# Fitting a nanobody to pyridoxamine 5'-phosphate oxidase

How can one binder cover greasy side chains while satisfying the charged and polar groups beside them? This site on a bacterial pyridoxamine 5'-phosphate oxidase mixes all three across helices, strands and loops. All structures and outcomes here are computed, and none has been confirmed by experiment.

Target sequence: MSQLSMTSEQREKFLADVHVGVIAVDRDGRAPLAVPIWYGYEPGGQPYVWTGRGSLKERLIRAAGRFSLVAQDEKPPYRYVSVEGPAEFDEAPTADVVRGLAARYLPAEEVDGFVEQAYDDNAIVIRMRPEHWLSVDYGKGA

Starting nanobody: DVQLQASGGGSVQAGGSLRLSCVASQNISRVPFAGWYRQVPGSQRERVALIVGVVTNYAGSVEGRFTISRDNAKNSIYLQMNNLKPEDSAVYYCRAYFGRDYWGQGTQVTVSS

Co-folded model of the target and the binder:
């Protein structure tokens, strides 16, 4: 038991706030792949990421059928949320999904330029159905 | 206007390595995102790598072999290409956003079997 754990409402709010996430994906015979990634999320919903068809991320998530997403504070008081679950694939996302994701991380004036550079017919969006959460808020113990 | 000068191409045998460099005429500390693209004659230009902050994306055909990076002190964006294959032969272009997109002039990479 941890008095430092977040409530469901708190961990969902934390994940919905803007953080550069890290995904972790199992791979056979090696340590999991762990990489920084942009993600989207709204409380009560499914976190999602965007990548290219044929990417290592996409291939490994398909093979494993699931992945973990971690978000954290980079300055005190430290907090983090980790969530994992099965993956679902959107094979033909529109540019609007990628634009919405970019808008979380870039100033508004840079979003259209980014989408023009980054979005193409190979785009894939991967959503995760949250099954298991781990969360810590070190500010609760202050 | 911003100018991007790409260099580092050349001829190499399969399995070899090359490091491409892209030097900007202005300070790149304010560049939010940049990338490398490649084009074989008769084909559309394809994105090879993209960097935005610490987040990188790679084409599936190069992931694990190529690494995009940037060095703000040198106003440079790099592509380290390892374990090169004949199908990596192309003209490589850097692209950087400075309020709008700018492109380098390209540098030829030729990988012989």
């Amino acid at each position: 038991m941890s008095q430092l754990s977040m409530t469901s409402e708190q961990r969902e709010k934390f994940l919905a706030d803007v953080h550069v996430g890290v995904i972790a994906v199992d791979r056979d015979g090696r340590a999991p792949l762990a990489v920084p990634i942009w993600y989207g999320y709204e409380p009560g919903g499914q976190p999602y990421v965007w990548t290219g068809r044929g990417s290592l991320k996409e291939r490994l998530i398909r093979a494993a059928g699931r992945f973990s997403l971690v978000a954290q504070d980079e300055k005190p008081p430290y907090r983090y949320v980790s969530v994992e679950g099965p993956a679902e694939f959107d094979e033909a996302p529109t540019a609007d999904v990628v634009r919405g994701l970019a808008a979380r991380y870039l100033p508004a004036e840079e979003v259209d330029g980014f989408v023009e550079q980054a979005y193409d017919d190979n785009a894939i969006v991967i959503r995760m159905r949250p099954e298991h959460w781990l969360s810590v808020d070190y500010g609760k113990g202050a | 206007d911003v100018q991007l000068q790409a260099s580092g191409g050349g001829s190499v045998q399969a399995g070899g390595s090359l490091r491409l460099s892209c030097v900007a005429s202005q300070n790149i500390s304010r560049v939010p995102f940049a990338g490398w693209y490649r084009q074989v004659p008769g084909s559309q230009r394809e994105r090879v790598a993209l960097i935005v902050g610490v987040v990188t994306n790679y084409a599936g055909s190069v992931e694990g072999r190529f690494t995009i990076s940037r060095d703000n002190a040198k106003n440079s964006i790099y592509l380290q290409m390892n374990n090169l294959k004949p199908e990596d032969s192309a003209v490589y272009y850097c692209r950087a956003y400075f309020g709008r997109d700018y492109w380098g002039q390209g540098t030829q990479v030729t990988v012989s079997s």

Numbering is sequential along each chain, rather than by an antibody scheme. Mutations are always in the binder, and each round is compared with the best design so far.

## Round 1

Problem: What does phenylalanine in place of Ala34, in CDR1, do?

Solution: The modelled interaction gets weaker. Alanine only grazes target Gln117, and the variant cannot be placed reliably, so the structure offers no clear cause.

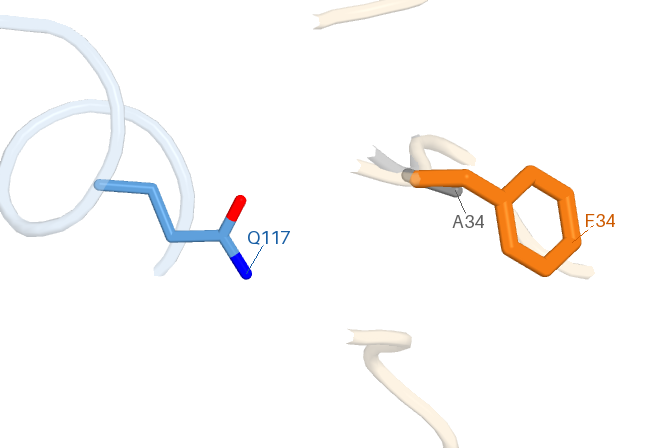
Phenylalanine in place of Ala34 near target Gln117, with the old side chain gray, the new orange and the target blue. Each close-up shows one of several predicted models, with close polar atoms joined by dashes; only those that persist from model to model count as bonds in the text.

## Round 2

Problem: How does CDR1 fare with leucine in place of Pro32 and proline in place of Gly35?

Solution: Predicted affinity falls. Pro32 rests against target Glu110, and Gly35 skims target Gln117. Both mutations alter backbone flexibility, which may explain why the pose becomes uncertain.

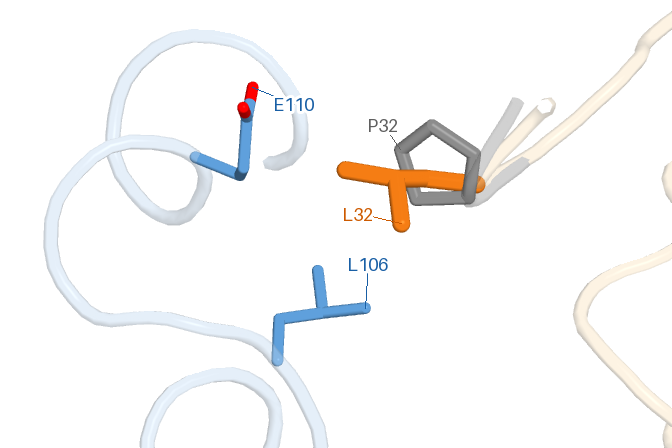
Leucine in place of Pro32, with target Leu106 and Glu110.

## Round 3

Problem: What follows from threonine in place of Ala34 and, in CDR2, methionine in place of Leu50 and glutamine in place of Thr56?

Solution: The variant underperforms badly in silico and has no dependable pose. Ala34 and Thr56 make marginal contact, whereas Leu50 lies against target Phe114, Gln117 and Ala118. Flexible methionine may fit there less well, but its effect is not isolated.

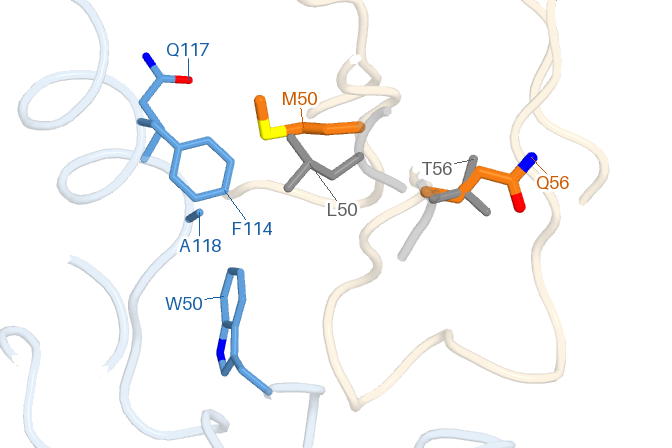
Methionine in place of Leu50 and glutamine in place of Thr56, with target Trp50, Phe114, Gln117 and Ala118.

## Round 4

Problem: What about alanine in place of Val55, in CDR2?

Solution: Predicted affinity falls sharply, and the pose becomes unreliable. Valine covers target Pro36, Ile37 and Trp38, a hydrophobic stretch probably too broad for alanine's lone methyl group.

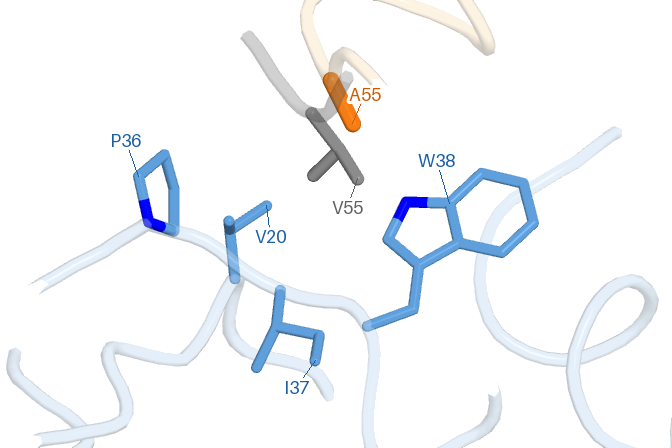
Alanine in place of Val55, laid onto the earlier pose, with target Pro36, Ile37 and Trp38.

## Round 5

Problem: How do methionine in place of Phe33 (CDR1), isoleucine in place of Thr56 and threonine in place of Arg95 (CDR3) combine?

Solution: They are computed to be highly unfavorable, leaving no trustworthy pose. Phe33 spans target Leu106, Gly113, Phe114 and Gln117, and Arg95 also meets that glutamine. Losing the broad ring is a plausible cause, though three mutations share the result.

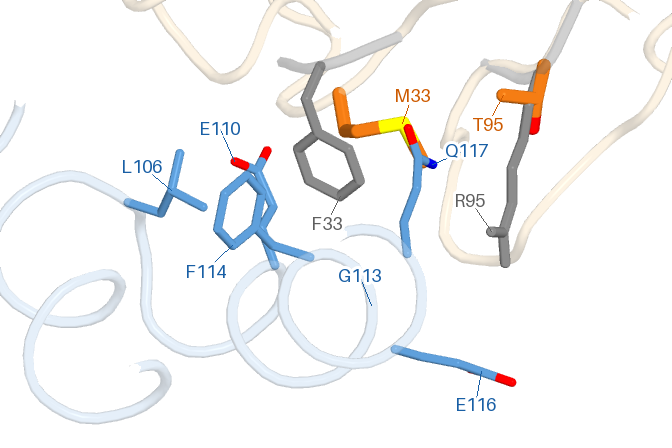
Methionine in place of Phe33 and threonine in place of Arg95, laid onto the earlier pose, with target Leu106, Phe114 and Gln117.

## Round 6

Problem: What happens with leucine in place of Ala34 and histidine in place of Arg95?

Solution: Predicted affinity is about unchanged, and neither mutation is kept. Both positions lose touch with target Gln117, and Phe33 and Leu50 shed some contacts. These losses do not explain the level outcome.

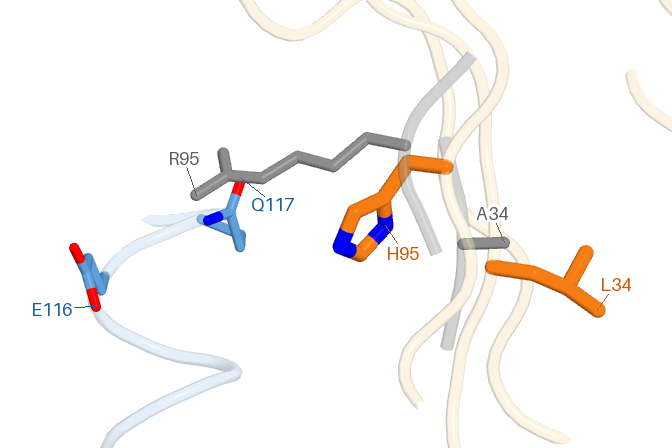
Leucine in place of Ala34 and histidine in place of Arg95, with target Glu116 and Gln117.

## Round 7

Problem: What does isoleucine in place of Val55 do?

Solution: The modelled interaction gets stronger, and Ile55 is carried forward. It meets the same target residues, Pro36, Ile37 and Trp38, and its extra carbon probably fills the space more fully. The gain comes despite framework Glu63 losing its salt bridge to target Lys57.

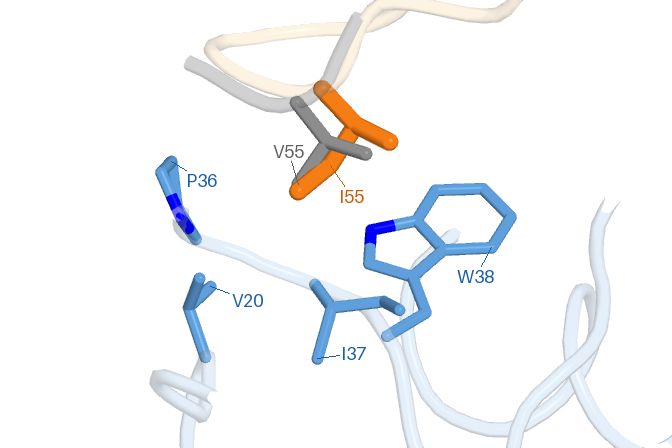
Isoleucine in place of Val55, with target Pro36, Ile37 and Trp38.

## Round 8

Problem: How do valine in place of Phe33 and glutamine in place of Arg95 fare?

Solution: They are predicted to impair binding severely, and the pose is uncertain. Valine probably cannot span target Leu106, Gly113 and Phe114 as the ring does. Removing arginine's charge beside target Gln117 may also contribute.

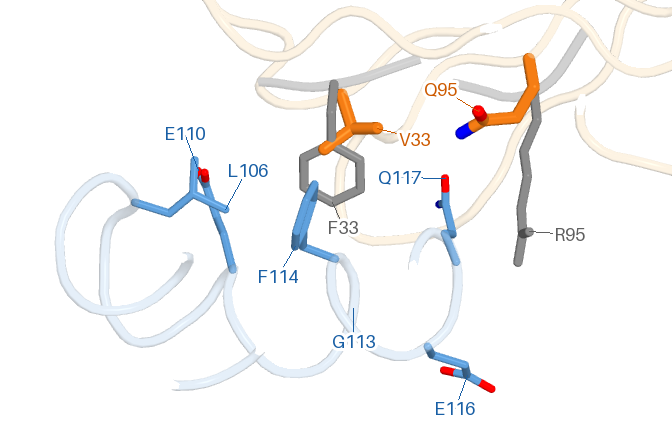
Valine in place of Phe33 and glutamine in place of Arg95, with target Leu106, Phe114 and Gln117.

## Round 9

Problem: What follows in CDR2 from tyrosine in place of Val54 and valine in place of Ile55?

Solution: The modelled interaction gets much weaker. Only Tyr54 separates this variant from the starting design, yet it has no reliable pose. The ring may be too large where Val54 meets target Pro36.

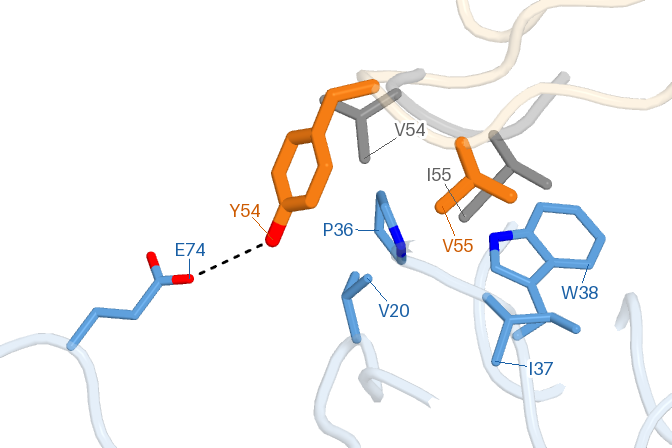
Tyrosine in place of Val54 and valine in place of Ile55, with target Pro36, Ile37 and Trp38.

## Round 10

Problem: What about tyrosine in place of Ile55, phenylalanine in place of Asn57 (CDR2) and phenylalanine in place of Tyr97 (CDR3)?

Solution: Predicted affinity falls steeply, with no settled pose. Ile55 fits against target Pro36 to Trp38, Asn57 brushes target Trp50 to Gly52, and Tyr97 covers target Gly113. Two new rings may crowd the strands, although Tyr97's lost hydroxyl could matter too.

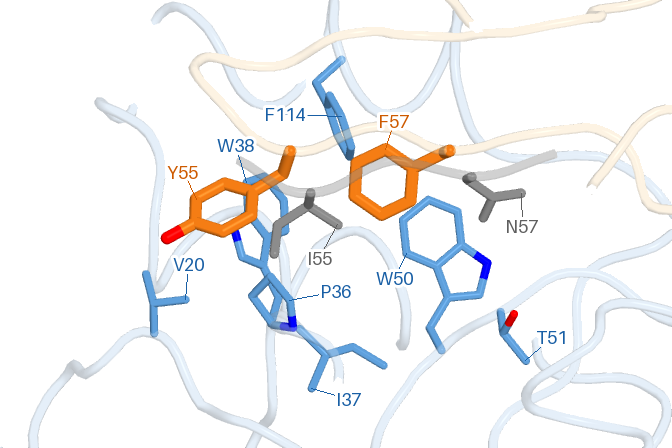
Tyrosine in place of Ile55 and phenylalanine in place of Asn57, with target Pro36, Trp38, Trp50 and Thr51.

## Round 11

Problem: How do histidine in place of Pro32 and leucine in place of Phe33 fare?

Solution: The pair underperforms in silico. His32 only grazes target Glu110 and Leu106, while Leu33 holds none of the ring's contacts. Leu50 also leaves target Phe114, suggesting a looser fit along the helix.

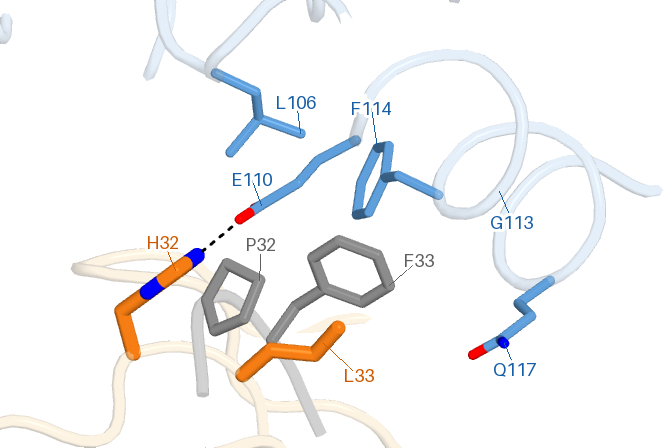
Histidine in place of Pro32 and leucine in place of Phe33, with target Leu106, Glu110 and Phe114.

## Round 12

Problem: What does histidine in place of Ala34 do?

Solution: It is computed to be unfavorable. Alanine's faint contact with target Gln117 disappears, and Phe33 loses target Leu106. Since leucine is tolerated here alongside His95, ring shape may matter more than size alone.

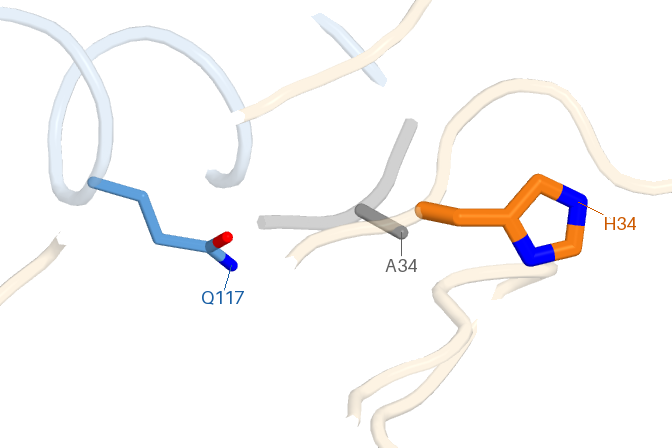
Histidine in place of Ala34, with target Gln117.

## Round 13

Problem: How do tyrosine in place of Phe33, threonine in place of Ile55 and phenylalanine in place of Tyr97 combine?

Solution: They are predicted to impair binding greatly, and the variant cannot be placed with confidence. The first two bring hydroxyls to the greasy patches at target Phe114 and Trp38, where burying them may be costly. The third removes one near target Gly113, and the effects cannot be separated.

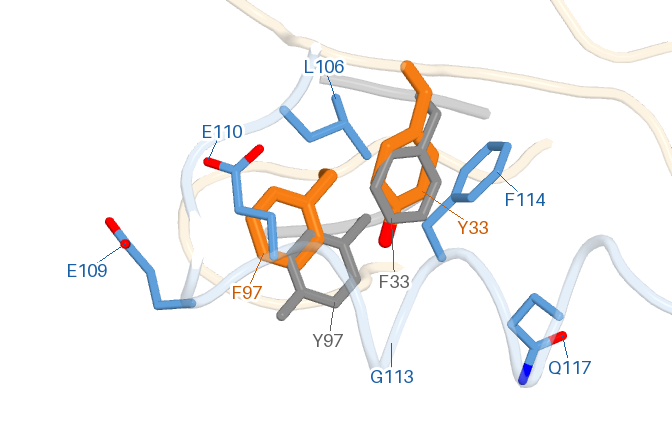
Tyrosine in place of Phe33 and phenylalanine in place of Tyr97, with target Leu106, Gly113 and Phe114.

## Round 14

Problem: What follows from valine in place of Ile55, glutamate in place of Asn57 and tyrosine in place of Phe98 (CDR3)?

Solution: Predicted affinity rises, and all three are carried forward. Where asparagine makes only slight contact, Glu57 lies against target Trp50 and Thr51, hydrogen-bonds to Thr51 and the Gly52 backbone, and forms a salt bridge with target Lys57. Binder Thr56 gains a backbone hydrogen bond to that lysine.

Meanwhile, position 55 loses target Pro36, framework Arg47 loses its salt bridge to target Asp120, and position 98 makes no lasting contact with either ring. Glutamate's reach and charge are the likeliest explanation, though it is not tested alone.

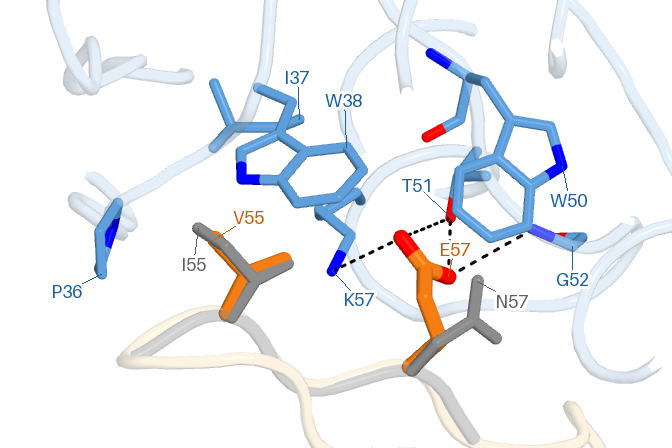
Valine in place of Ile55 and glutamate in place of Asn57, with target Trp38, Trp50, Thr51, Gly52 and Lys57.

## Round 15

Problem: What does phenylalanine in place of Gly35 do?

Solution: The modelled interaction gets much weaker. The ring reaches target Gln117, which glycine only skims, and Ala118. However, Phe33 loses target Gln117, and Leu50 loses target Phe114 and Ala118. The added bulk seems to displace its neighbors.

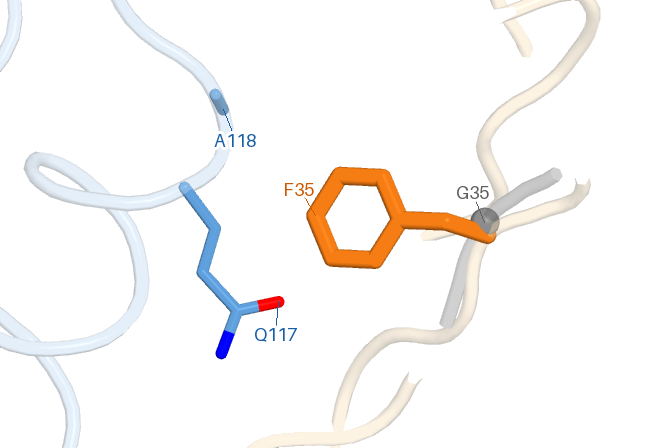
Phenylalanine in place of Gly35, with target Gln117 and Ala118.

## Round 16

Problem: How do threonine in place of Glu57, histidine in place of Arg95 and tyrosine in place of Ala96 (CDR3) fare?

Solution: They underperform by a wide margin in silico. Short, neutral Thr57 keeps none of glutamate's contacts, a likely cause even though binder Glu63 now pairs with target Lys57. His95 still meets target Gln117, while Tyr96 finds no stable partner and Phe33 loses target Leu106.

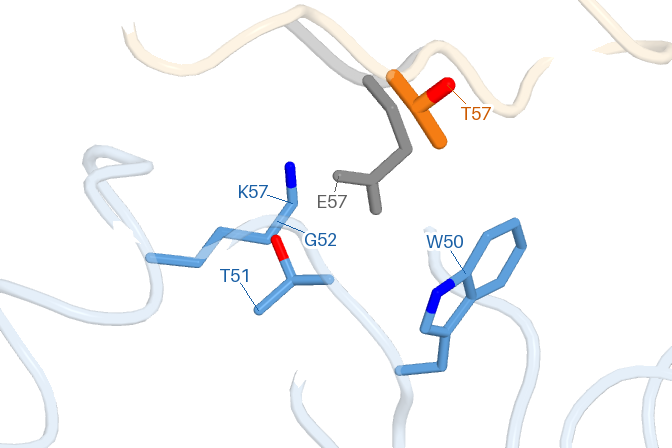
Threonine in place of Glu57, with target Trp50, Thr51, Gly52 and Lys57.

## Round 17

Problem: What about threonine in place of Phe33 and phenylalanine in place of Arg95?

Solution: The pair is computed to be strongly unfavorable, and its pose is unresolved. Small, polar threonine probably leaves target Leu106 and Phe114 uncovered, while position 95 trades a charge for a ring beside target Gln117. Either could contribute.

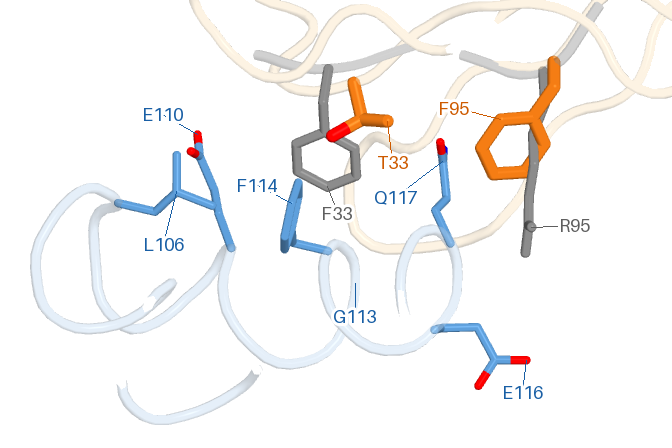
Threonine in place of Phe33 and phenylalanine in place of Arg95, laid onto the earlier pose, with target Leu106, Phe114 and Gln117.

## Round 18

Problem: How do isoleucine in place of Val55 and leucine in place of Asp101 (CDR3) combine?

Solution: They are predicted to improve binding, and both are kept. Ile55 regains target Pro36. Leu101 gives up aspartate's hydrogen bond to target Gln117 but lies along Gly113, Glu116 and Gln117, removing a negative charge near that acidic helix. Contact with Gln117 shifts from binder Phe33 and Arg95 toward Tyr37 and Arg47. Isoleucine is favorable alone in round 7, so leucine's share is uncertain.

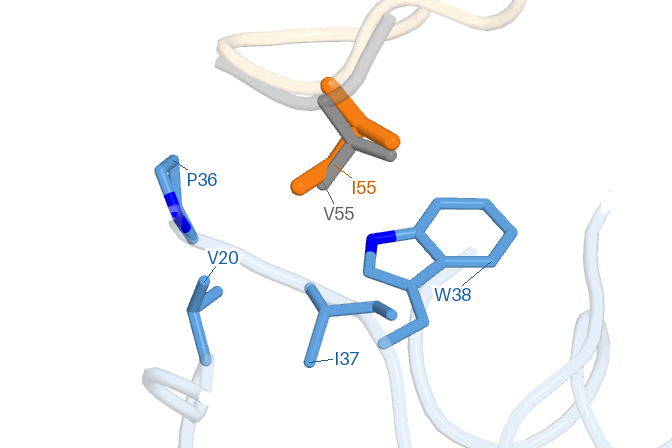
Isoleucine in place of Val55, with target Pro36, Ile37 and Trp38.

## The resulting design

The best design overall comes from round 18 and carries Ile55, Glu57, Tyr98 and Leu101. It far outperforms the start in silico, with a confidently predicted interface.

Final sequence: DVQLQASGGGSVQAGGSLRLSCVASQNISRVPFAGWYRQVPGSQRERVALIVGVITEYAGSVEGRFTISRDNAKNSIYLQMNNLKPEDSAVYYCRAYYGRLYWGQGTQVTVSS

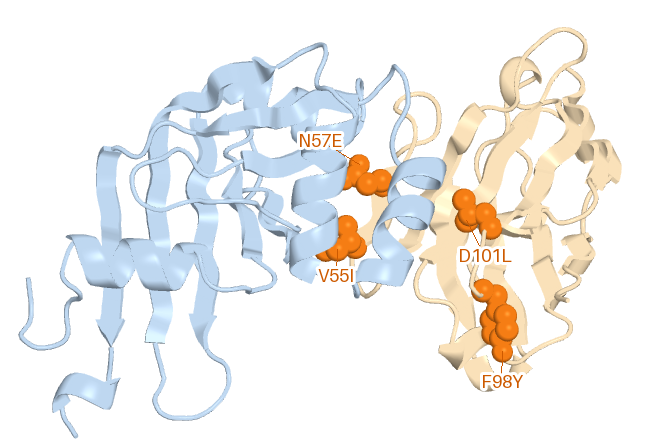
The whole final complex, with the target pale blue, the binder pale orange and the side chains that differ from the start as orange spheres.

## What this target wants

Along target Pro36 to Trp38, the predictions favor branched hydrophobic side chains: binder Val52, Val54 and especially Ile55. Near target Thr51, Gly52 and Lys57, they favor a long, acidic hydrogen-bond acceptor, supplied by binder Glu57.

On the target helix around Phe114 and Gln117, the favored design uses Phe33, Leu50, Tyr97 and Leu101 for close packing. Framework Tyr37 and Arg47 hydrogen-bond to the target backbone, while Arg47 and Arg95 pair with target Asp120 and Glu116, respectively.

The predictions disfavor alanine at binder position 55 and rings at 34, 35 or 54. Every variant lacking Phe33 also underperforms in silico, though always with other mutations present. A new contact is best avoided when it costs the packing around it.